Mutational analysis of a minibinder against a Sulfurimonas metalloendopeptidase family protein

The target was a peptidoglycan DD-metalloendopeptidase family protein from Sulfurimonas sp., possibly a single domain of it. Its site consisted mainly of strands and loops, met by the two helices of a 66-residue minibinder.

Target sequence: AFANKKEIIEEENLPNVKRHASSYQAIKTKKYKGPKTIAPLDSYTISKKYGTYTDPIYGIKIFNESISLKSKKPNAKVKTVFNGKVIYADKTAVLDNIVIVEHKGGLHTIYANLSQISPNIKKGKKIKKGYSIGRVNEELIFEVTQKSYHINPIRLFK

Starting design: MKSKEEKKYEAIVDFFQREAEELKELYENVDEDLSPEERRLIRREIKRKMLRLVRIFIRLLRRLER

Predicted starting complex, target first:
């Protein structure tokens, strides 16, 4: 649960922000029906799958909104999977470097756990499918949303 | 020198970064007396919360453009 301090500033201007990051369970998903595309890594295995799993320690059911792609090559190039515009690119706590790309149809892709972001990748940059946006040491965290819905990212790949 | 819209963007980024820092504290302070498997699970959960925060951030940025 997030601290109450944020409520004083954000509620007046951003009414839906408070409490969204709590342990609340309401997750909206949809099936992807658009064109297929490339994966963000050239060579990989799926190390963490999208969807519900039961954790092996506490027996709690957890919904995973992303996938993790374990690269078969060290320091692997990460590519944007559709034409788009970078809306955020920076280092964050916990997720290391992230890049967020906005695509047509309200589609967003999130590339997290990047060891580095490519030099030209900044907010506002328009990029084409396959453009290198950064690198990962071992594992890429990849999430896809369309508007307010989560999409199973594996459905994007050919 | 900064427009009203740029100031709103910076406020949203500041909010996002402050929330992310709280998750960092949790991530870095996971109890070392727990088993390695328990620590990995807790850290995985913290990463999932961070991704949900990123989704909120995206929604805030889109509302700014409207």
């Amino acid at each position: 649960a997030f601290a109450n301090k944020k409520e004083i500033i954000e509620e007046e201007n951003l009414p839906n922000v408070k409490r969204h990051a709590s342990s609340y369970q309401a997750i909206k998903t949809k099936k992807y029906k658009g064109p297929k595309t490339i994966a963000p890594l050239d060579s990989y295995t799926i190390s963490k799958k999208y969807g519900t799993y039961t954790d092996p320690i506490y027996g709690i059911k957890i919904f995973n909104e992303s996938i993790s792609l374990k690269s078969k090559k060290p320091n692997a190039k990460v590519k944007t999977v559709f034409n788009g515009k970078v809306i955020y690119a920076d280092k964050t706590a916990v997720l290391d470097n992230i890049v967020i790309v906005e695509h047509k149809g309200g589609l967003h892709t999130i590339y997290a756990n990047l060891s580095q972001i490519s030099p030209n990748i900044k907010k506002g940059k328009k990029i084409k499918k396959g453009y290198s946006i950064g690198r990962v040491n071992e594992e890429l965290i990849f999430e896809v949303t369309q508007k307010s819905y989560h999409i199973n990212p594996i459905r994007l790949f050919k | 020198m900064k427009s009203k819209e740029e100031k709103k963007y910076e406020a949203i980024v500041d909010f996002f970064q402050r929330e992310a820092e709280e998750l960092k504290e949790l991530y870095e302070n996971v109890d070392e007396d727990l088993s390695p498997e328990e620590r990995r699970l807790i850290r995985r959960e913290i990463k999932r919360k961070m991704l949900r925060l990123v989704r909120i951030f995206i929604r805030l940025l889109r509302r700014l453009e409207r």

On the target, the strand residues Y88, I100 and I110 and the loop residues V94 and L95 offered a largely hydrophobic surface. Another loop presented I57 and Y58, while K48, E65 and E102 supplied charges. All structures and effects described here were computed, and none was measured by experiment.

Each mutant was made from, and compared with, the best design so far, called the baseline. Mutated residues belong to the binder and their contact partners to the target.

(1) F15→W + R48→F altered a helix 1 residue without a stable target contact and a helix 2 arginine that lay against I62 and hydrogen-bonded to the F63 backbone. Against the baseline, the mutant was predicted to be a far poorer binder. The pose shifted, W15 grazed L14, and F48 met I62 and N64 without the hydrogen bond. Added bulk at either position may have been responsible.

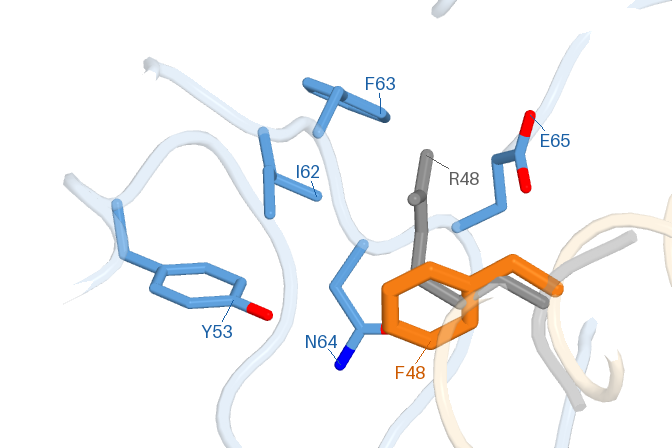
R48→F near target I62, F63 and N64, with the old side chain in gray, the new one in orange and target residues in blue. Here and below, any dashes link polar atoms that lie close in one sampled model; the discussion ignores those that don't recur across predictions.

(2) E37→K + E38→D changed two helix 2 glutamates that rested on I57, with E38 also contacting and hydrogen-bonding to Y58. Predicted binding was far worse than that of the baseline. No reliable pose emerged, so new contacts could not be read. The shorter aspartate may not have reached Y58, although the neighboring charge reversal could also have mattered.

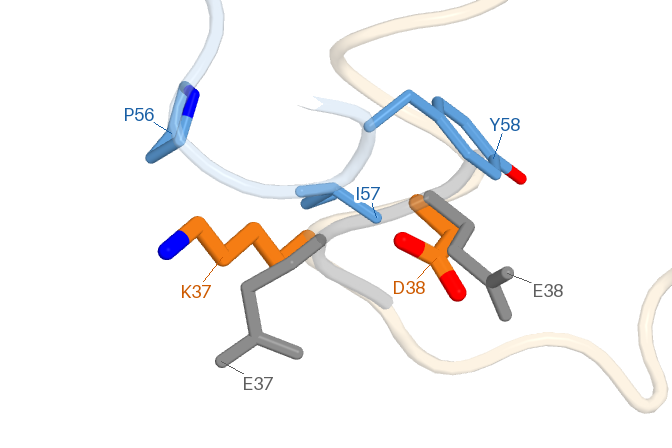
E37→K + E38→D laid onto the earlier design's pose, beside target P56, I57 and Y58.

(3) E38→K + K47→Y replaced the same partner of Y58 and a helix 2 lysine lying along V94 and L95. In the model, the mutant underperformed the baseline by a wide margin and could not be placed with confidence. A second such result suggested a need for glutamate at position 38, but neither mutant isolated it.

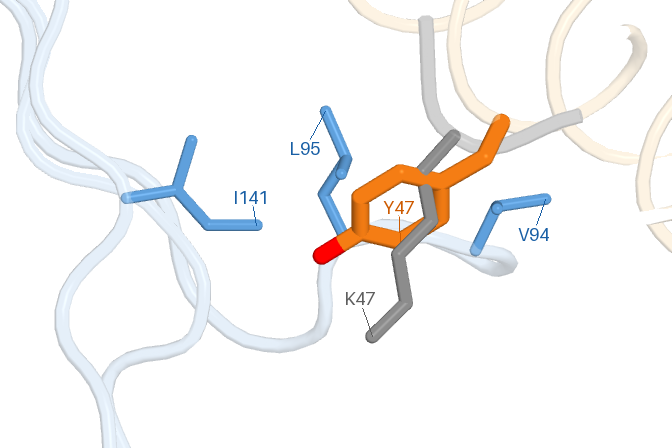
K47→Y beside target V94, L95 and I141.

(4) R48→L + R62→V removed the arginine at I62 and F63 and another, late in helix 2, that touched H108 and formed a salt bridge with E102. The pair was predicted to leave binding essentially unchanged and was not kept. In a shifted pose, L48 met N64, V62 only brushed H108, and binder R44 left K48. Both arginines therefore seemed dispensable, unless opposing effects cancelled.

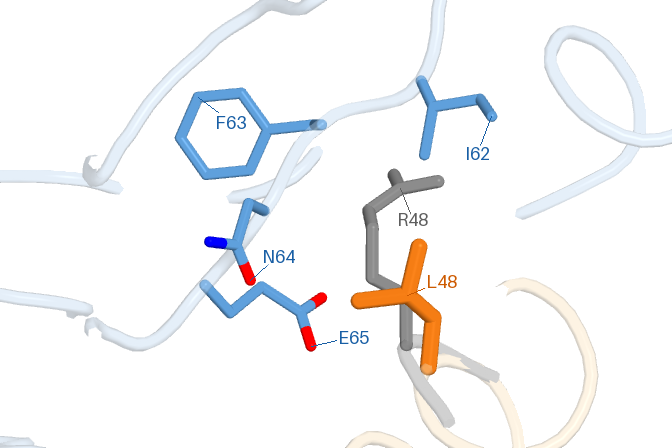
R48→L near target I62, F63, N64 and E65.

(5) V54→T changed a mid-helix 2 valine seated on I100 and I110. Computed binding was worse than that of the baseline. T54 retained I100 but lost I110. Threonine resembles valine in shape but has a hydroxyl in place of a methyl, so the likely cost was polarity on a hydrophobic patch.

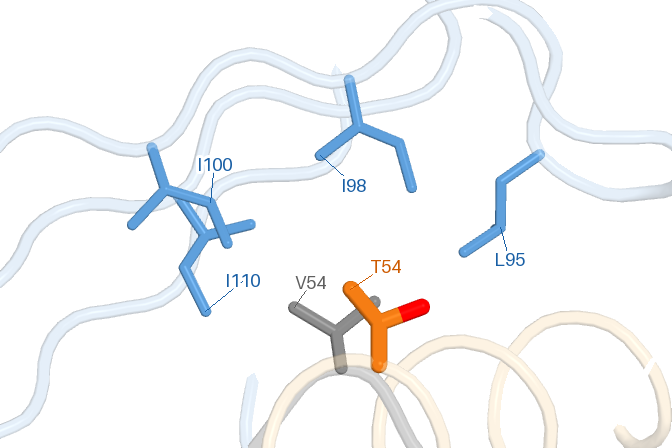
V54→T among target L95, I98, I100 and I110.

(6) V54→S + L60→Y revisited that valine and replaced a helix 2 leucine with no consistent target contact. The mutant was predicted to underperform the baseline severely, and its placement was uncertain. Serine, polar and smaller than threonine, would cover the isoleucines still less well, though Y60 may have shared the blame.

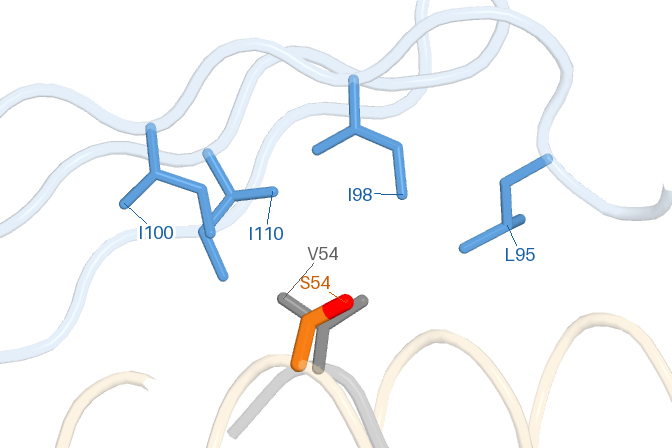
V54→S among target L95, I98, I100 and I110.

(7) L41→F + K47→R exchanged a helix 2 leucine lying on D55, I57 and Y58, and the lysine on V94 and L95. The result was predicted to be an equivalent binder, and the baseline stood. F41 contacted I9, D55, Y58 and I62, while R47 kept the lysine's partners and hydrogen-bonded to N113 and the V94 backbone. Binder R62 reached K147, but both position 41 and binder E38 lost I57, perhaps offsetting the gains.

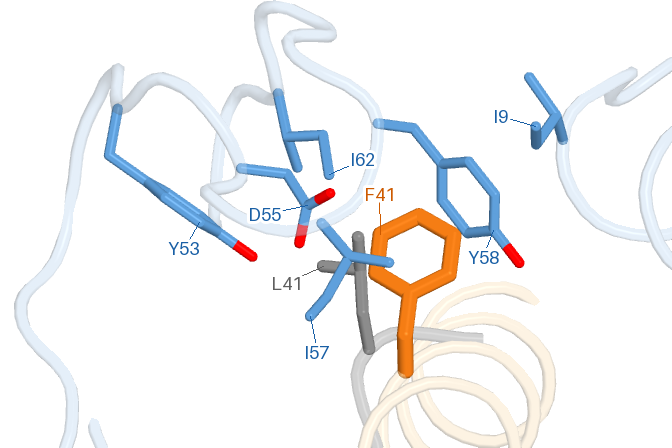
L41→F near target I9, D55, I57, Y58 and I62.

(8) R44→E + R52→E reversed two charges on helix 2, where R44 lay against K48 and Y53 and R52 formed a salt bridge with E65. Predicted binding was better than that of the baseline, and both mutations were carried forward. E44 formed a salt bridge with K48, whereas E52 merely skimmed A21 and Y24. As the pose moved, binder R48 traded its hydrogen bond to F63 for one to Y53, and binder E38 no longer rested on Y58. Replacing like charges with an attractive pair at K48 was a plausible cause, though it was not tested alone.

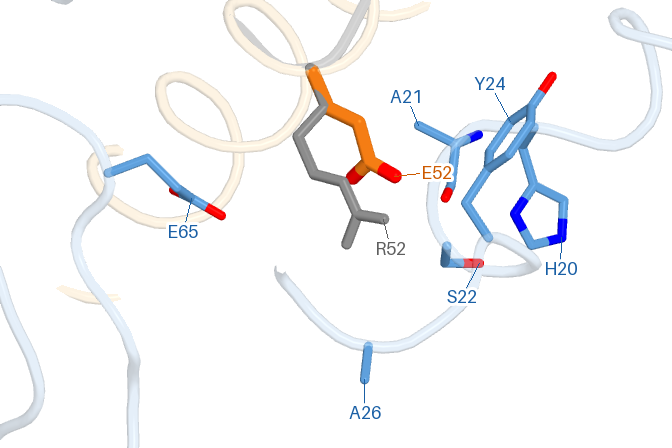
R52→E near target A21, S22, Y24 and E65.

(9) L61→I altered a residue late in helix 2 that made only glancing contact with I87. The mutant was computed to outperform the baseline and replaced it. I61 touched I87 just as lightly, so the local contacts did not explain the gain. The pose shifted and binder F16 reached I98, suggesting an indirect effect of the altered side-chain branching.

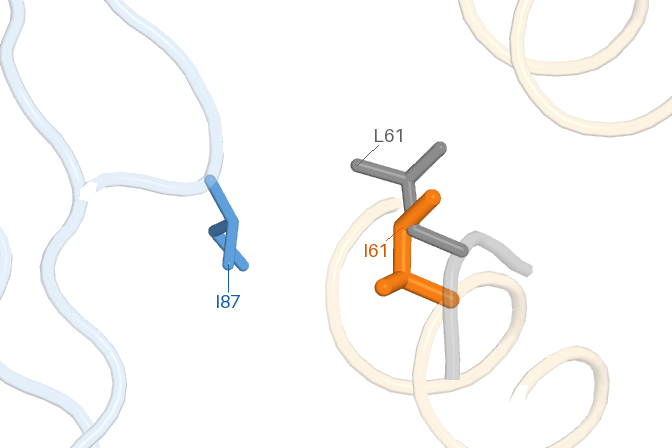
L61→I beside target I87.

(10) F57→L + R62→V replaced a helix 2 phenylalanine on Y88 and I100, and the arginine that now lay against H108 and K147. The pair was predicted to give a better binder and became the baseline. L57 kept only Y88, and V62 brushed E102 and H108. In the shifted pose, binder Q17 hydrogen-bonded to Y88 and T92 and binder I61 settled on I87, while binder F16 left I98 and binder K47 left V94. The smaller side chains may together have let the helices seat more closely around Y88.

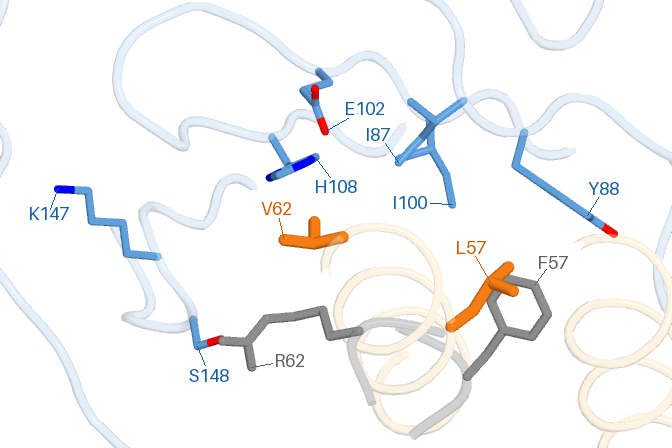
F57→L + R62→V near target I87, Y88, I100, E102, H108 and K147.

(11) M50→A + I58→Q changed two hydrophobic residues of helix 2, the first covering T92, V94 and L95 and the second I100, H108 and I110. Modelled binding was worse than that of the baseline. A50 lost T92 and Q58 lost I110. The pose moved, adding hydrophobic contacts elsewhere but breaking the hydrogen bonds from binder Y9 to I87 and binder Q17 to T92. Poorer nonpolar coverage at either position was the likely cause.

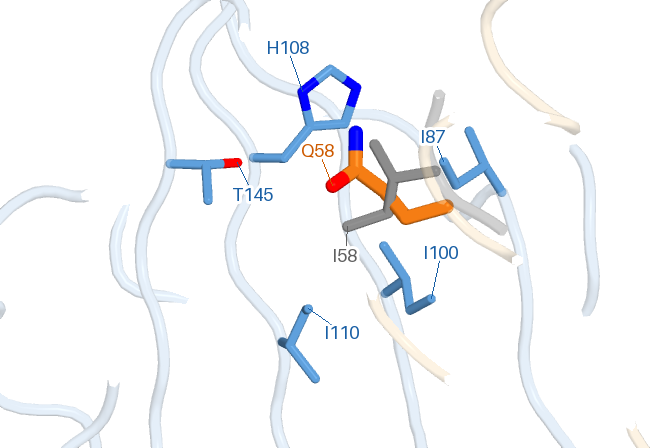
I58→Q near target I100, H108 and I110.

(12) K49→D reversed the charge of a helix 2 lysine that grazed S22. The mutant was predicted to perform like the baseline and was set aside. After a shift in pose, D49 grazed F2 instead. The position was probably too peripheral for its charge to matter.

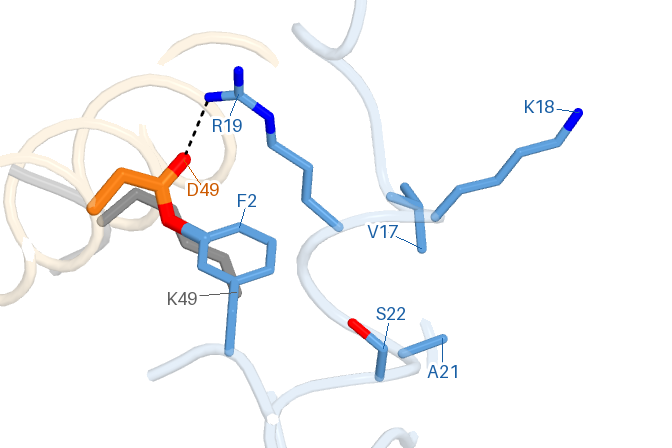
K49→D near target F2, R19, A21 and S22.

(13) Y9→V + L57→K replaced a helix 1 tyrosine that lay on K123 and hydrogen-bonded to the I87 backbone, together with the leucine on Y88. The mutations were predicted to leave a much poorer binder. Neither new residue held a stable contact. Binder V13, F16 and Q17 all left Y88, and binder E19 engaged R19 and Y24 instead. Losing the tyrosine or putting a charge on a hydrophobic surface could each have displaced helix 1.

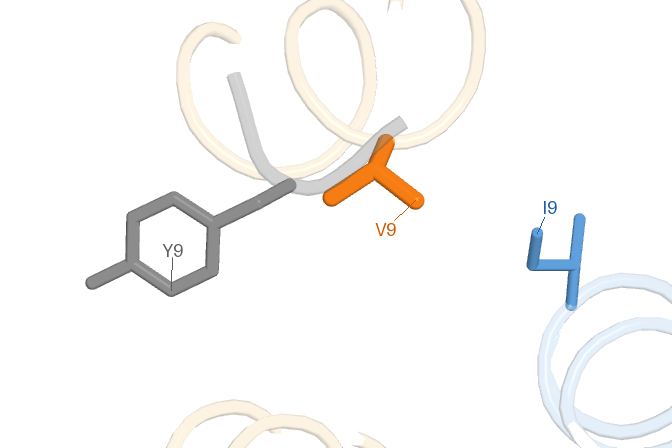
Y9→V near target I9, with the old binder laid onto the new pose.

(14) R59→E + E65→Q changed two helix 2 residues. R59 lightly touched Q25 and S148, while binder E65 formed a salt bridge with K85 but sat near the like-charged E102. Predicted binding was on par with the baseline, which was retained. In a shifted pose, E59 hydrogen-bonded to S148 and Q65 to E102. Neutralizing position 65 probably removed an attraction and a repulsion together.

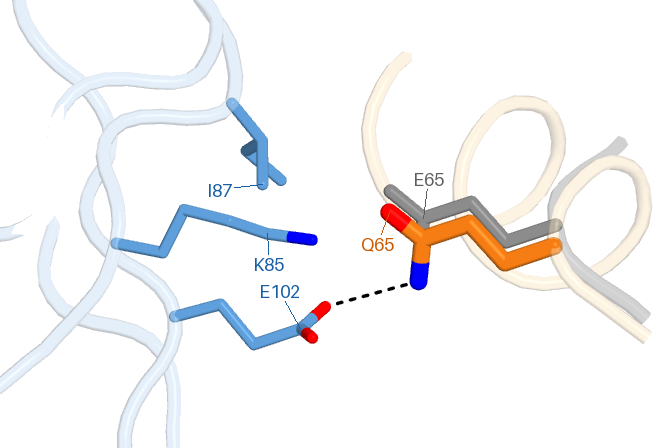
E65→Q near target K85, I87 and E102.

(15) Y9→E + L41→N replaced the tyrosine at I87 and K123, and the leucine now lying on D55, P56 and I57. The mutant was computed to underperform the baseline greatly. E9 found no lasting partner, and the polar N41 kept only I57. Binder V13, F16 and Q17 again left Y88 as helix 1 moved toward Y24. This recurrence suggested that Y9 anchored the helix, although N41 may have added to the loss.

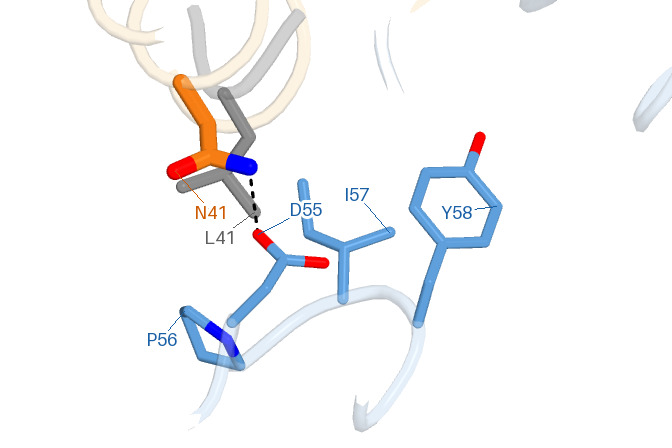
L41→N beside target D55, P56, I57 and Y58.

(16) I56→V + R59→E shortened a helix 2 isoleucine without a regular target contact and replaced the arginine grazing Q25 and S148. The pair was predicted to leave binding about the same and was not adopted. The pose shifted, V56 remained uninvolved, and E59 again hydrogen-bonded to S148, a bond perhaps too exposed to contribute much.

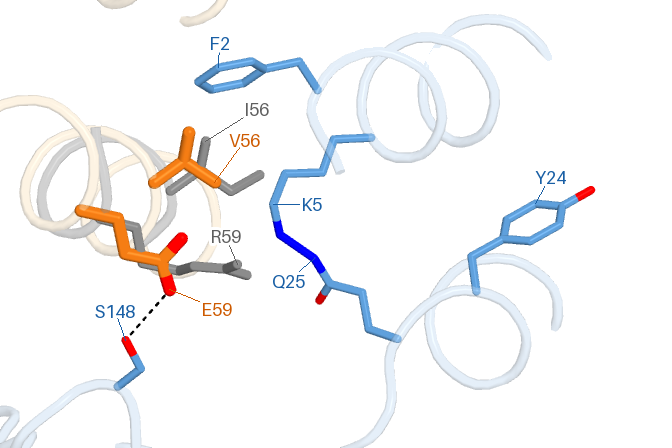
I56→V + R59→E near target F2, Y24, Q25 and S148.

(17) S3→T + R59→E combined a change in the binder's N-terminal loop, which had no stable target contact, with the same substitution near Q25 and S148. Computed binding matched that of the baseline, which stayed in place. Neither T3 nor E59 held a contact, suggesting that the bond to S148 was both intermittent and unimportant.

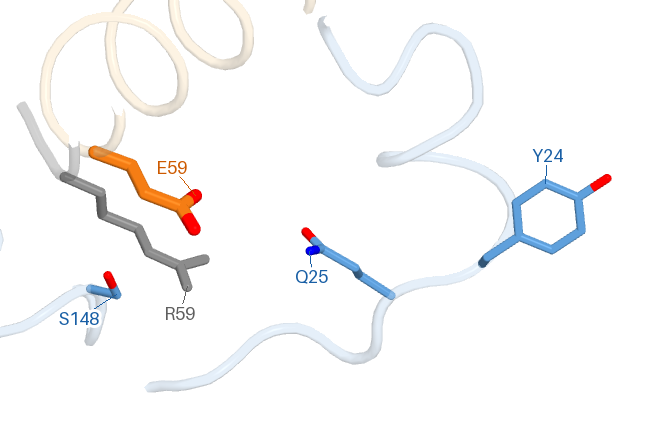
R59→E near target Y24, Q25 and S148.

(18) E21→Q + I56→V neutralized a helix 1 glutamate that brushed A93 and again shortened the noncontacting isoleucine. The mutant was predicted to perform like the baseline and was not kept. The pose shifted, but neither new residue engaged the target, consistent with both lying outside the main interface.

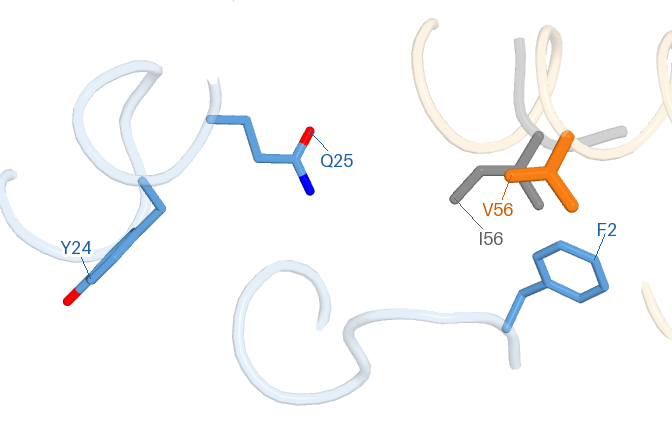
I56→V near target F2, Y24 and Q25.

The best design overall was mutant 10, carrying R44→E + R52→E + F57→L + L61→I + R62→V. It had a confidently modelled interface and was predicted to bind far better than the starting design.

Final design: MKSKEEKKYEAIVDFFQREAEELKELYENVDEDLSPEERRLIREEIKRKMLELVRILIRLIVRLER

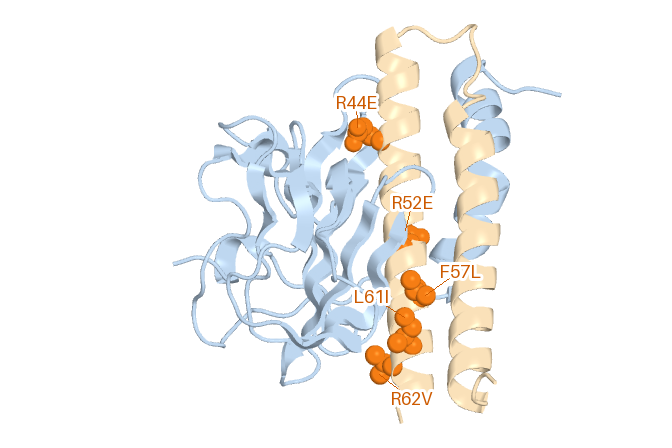
The final complex, with the target in pale blue, the binder in pale orange and side chains that differ from the start as orange spheres.

Overall, the predictions favored a hydrophobic face on helix 2, with binder M50 on the target's T92–L95 loop, V54 and I58 on target I100 and I110, L57 on target Y88 and I61 on target I87. Single mutations supported only the preferences for valine at 54 and isoleucine at 61, and the rest were inferred from combinations. On helix 1, they favored tyrosine at 9, bonded to the target's I87 backbone, with binder V13, F16 and Q17 gathered around target Y88. At the target's D55–Y58 segment, they favored a sizeable hydrophobic residue at binder position 41, glutamates at 37 and 38, and another at 44 facing target K48.

Binder positions 3, 21, 49, 56 and 59 tolerated the substitutions tried, and extra peripheral hydrogen bonds brought no predicted gain. The changes to avoid were those present in mutants with weaker predicted binding, chiefly polar or charged residues at 41, 54, 57 or 58, truncation of M50, replacement of Y9 or E38 and, less certainly, aromatic residues at 47 or 48.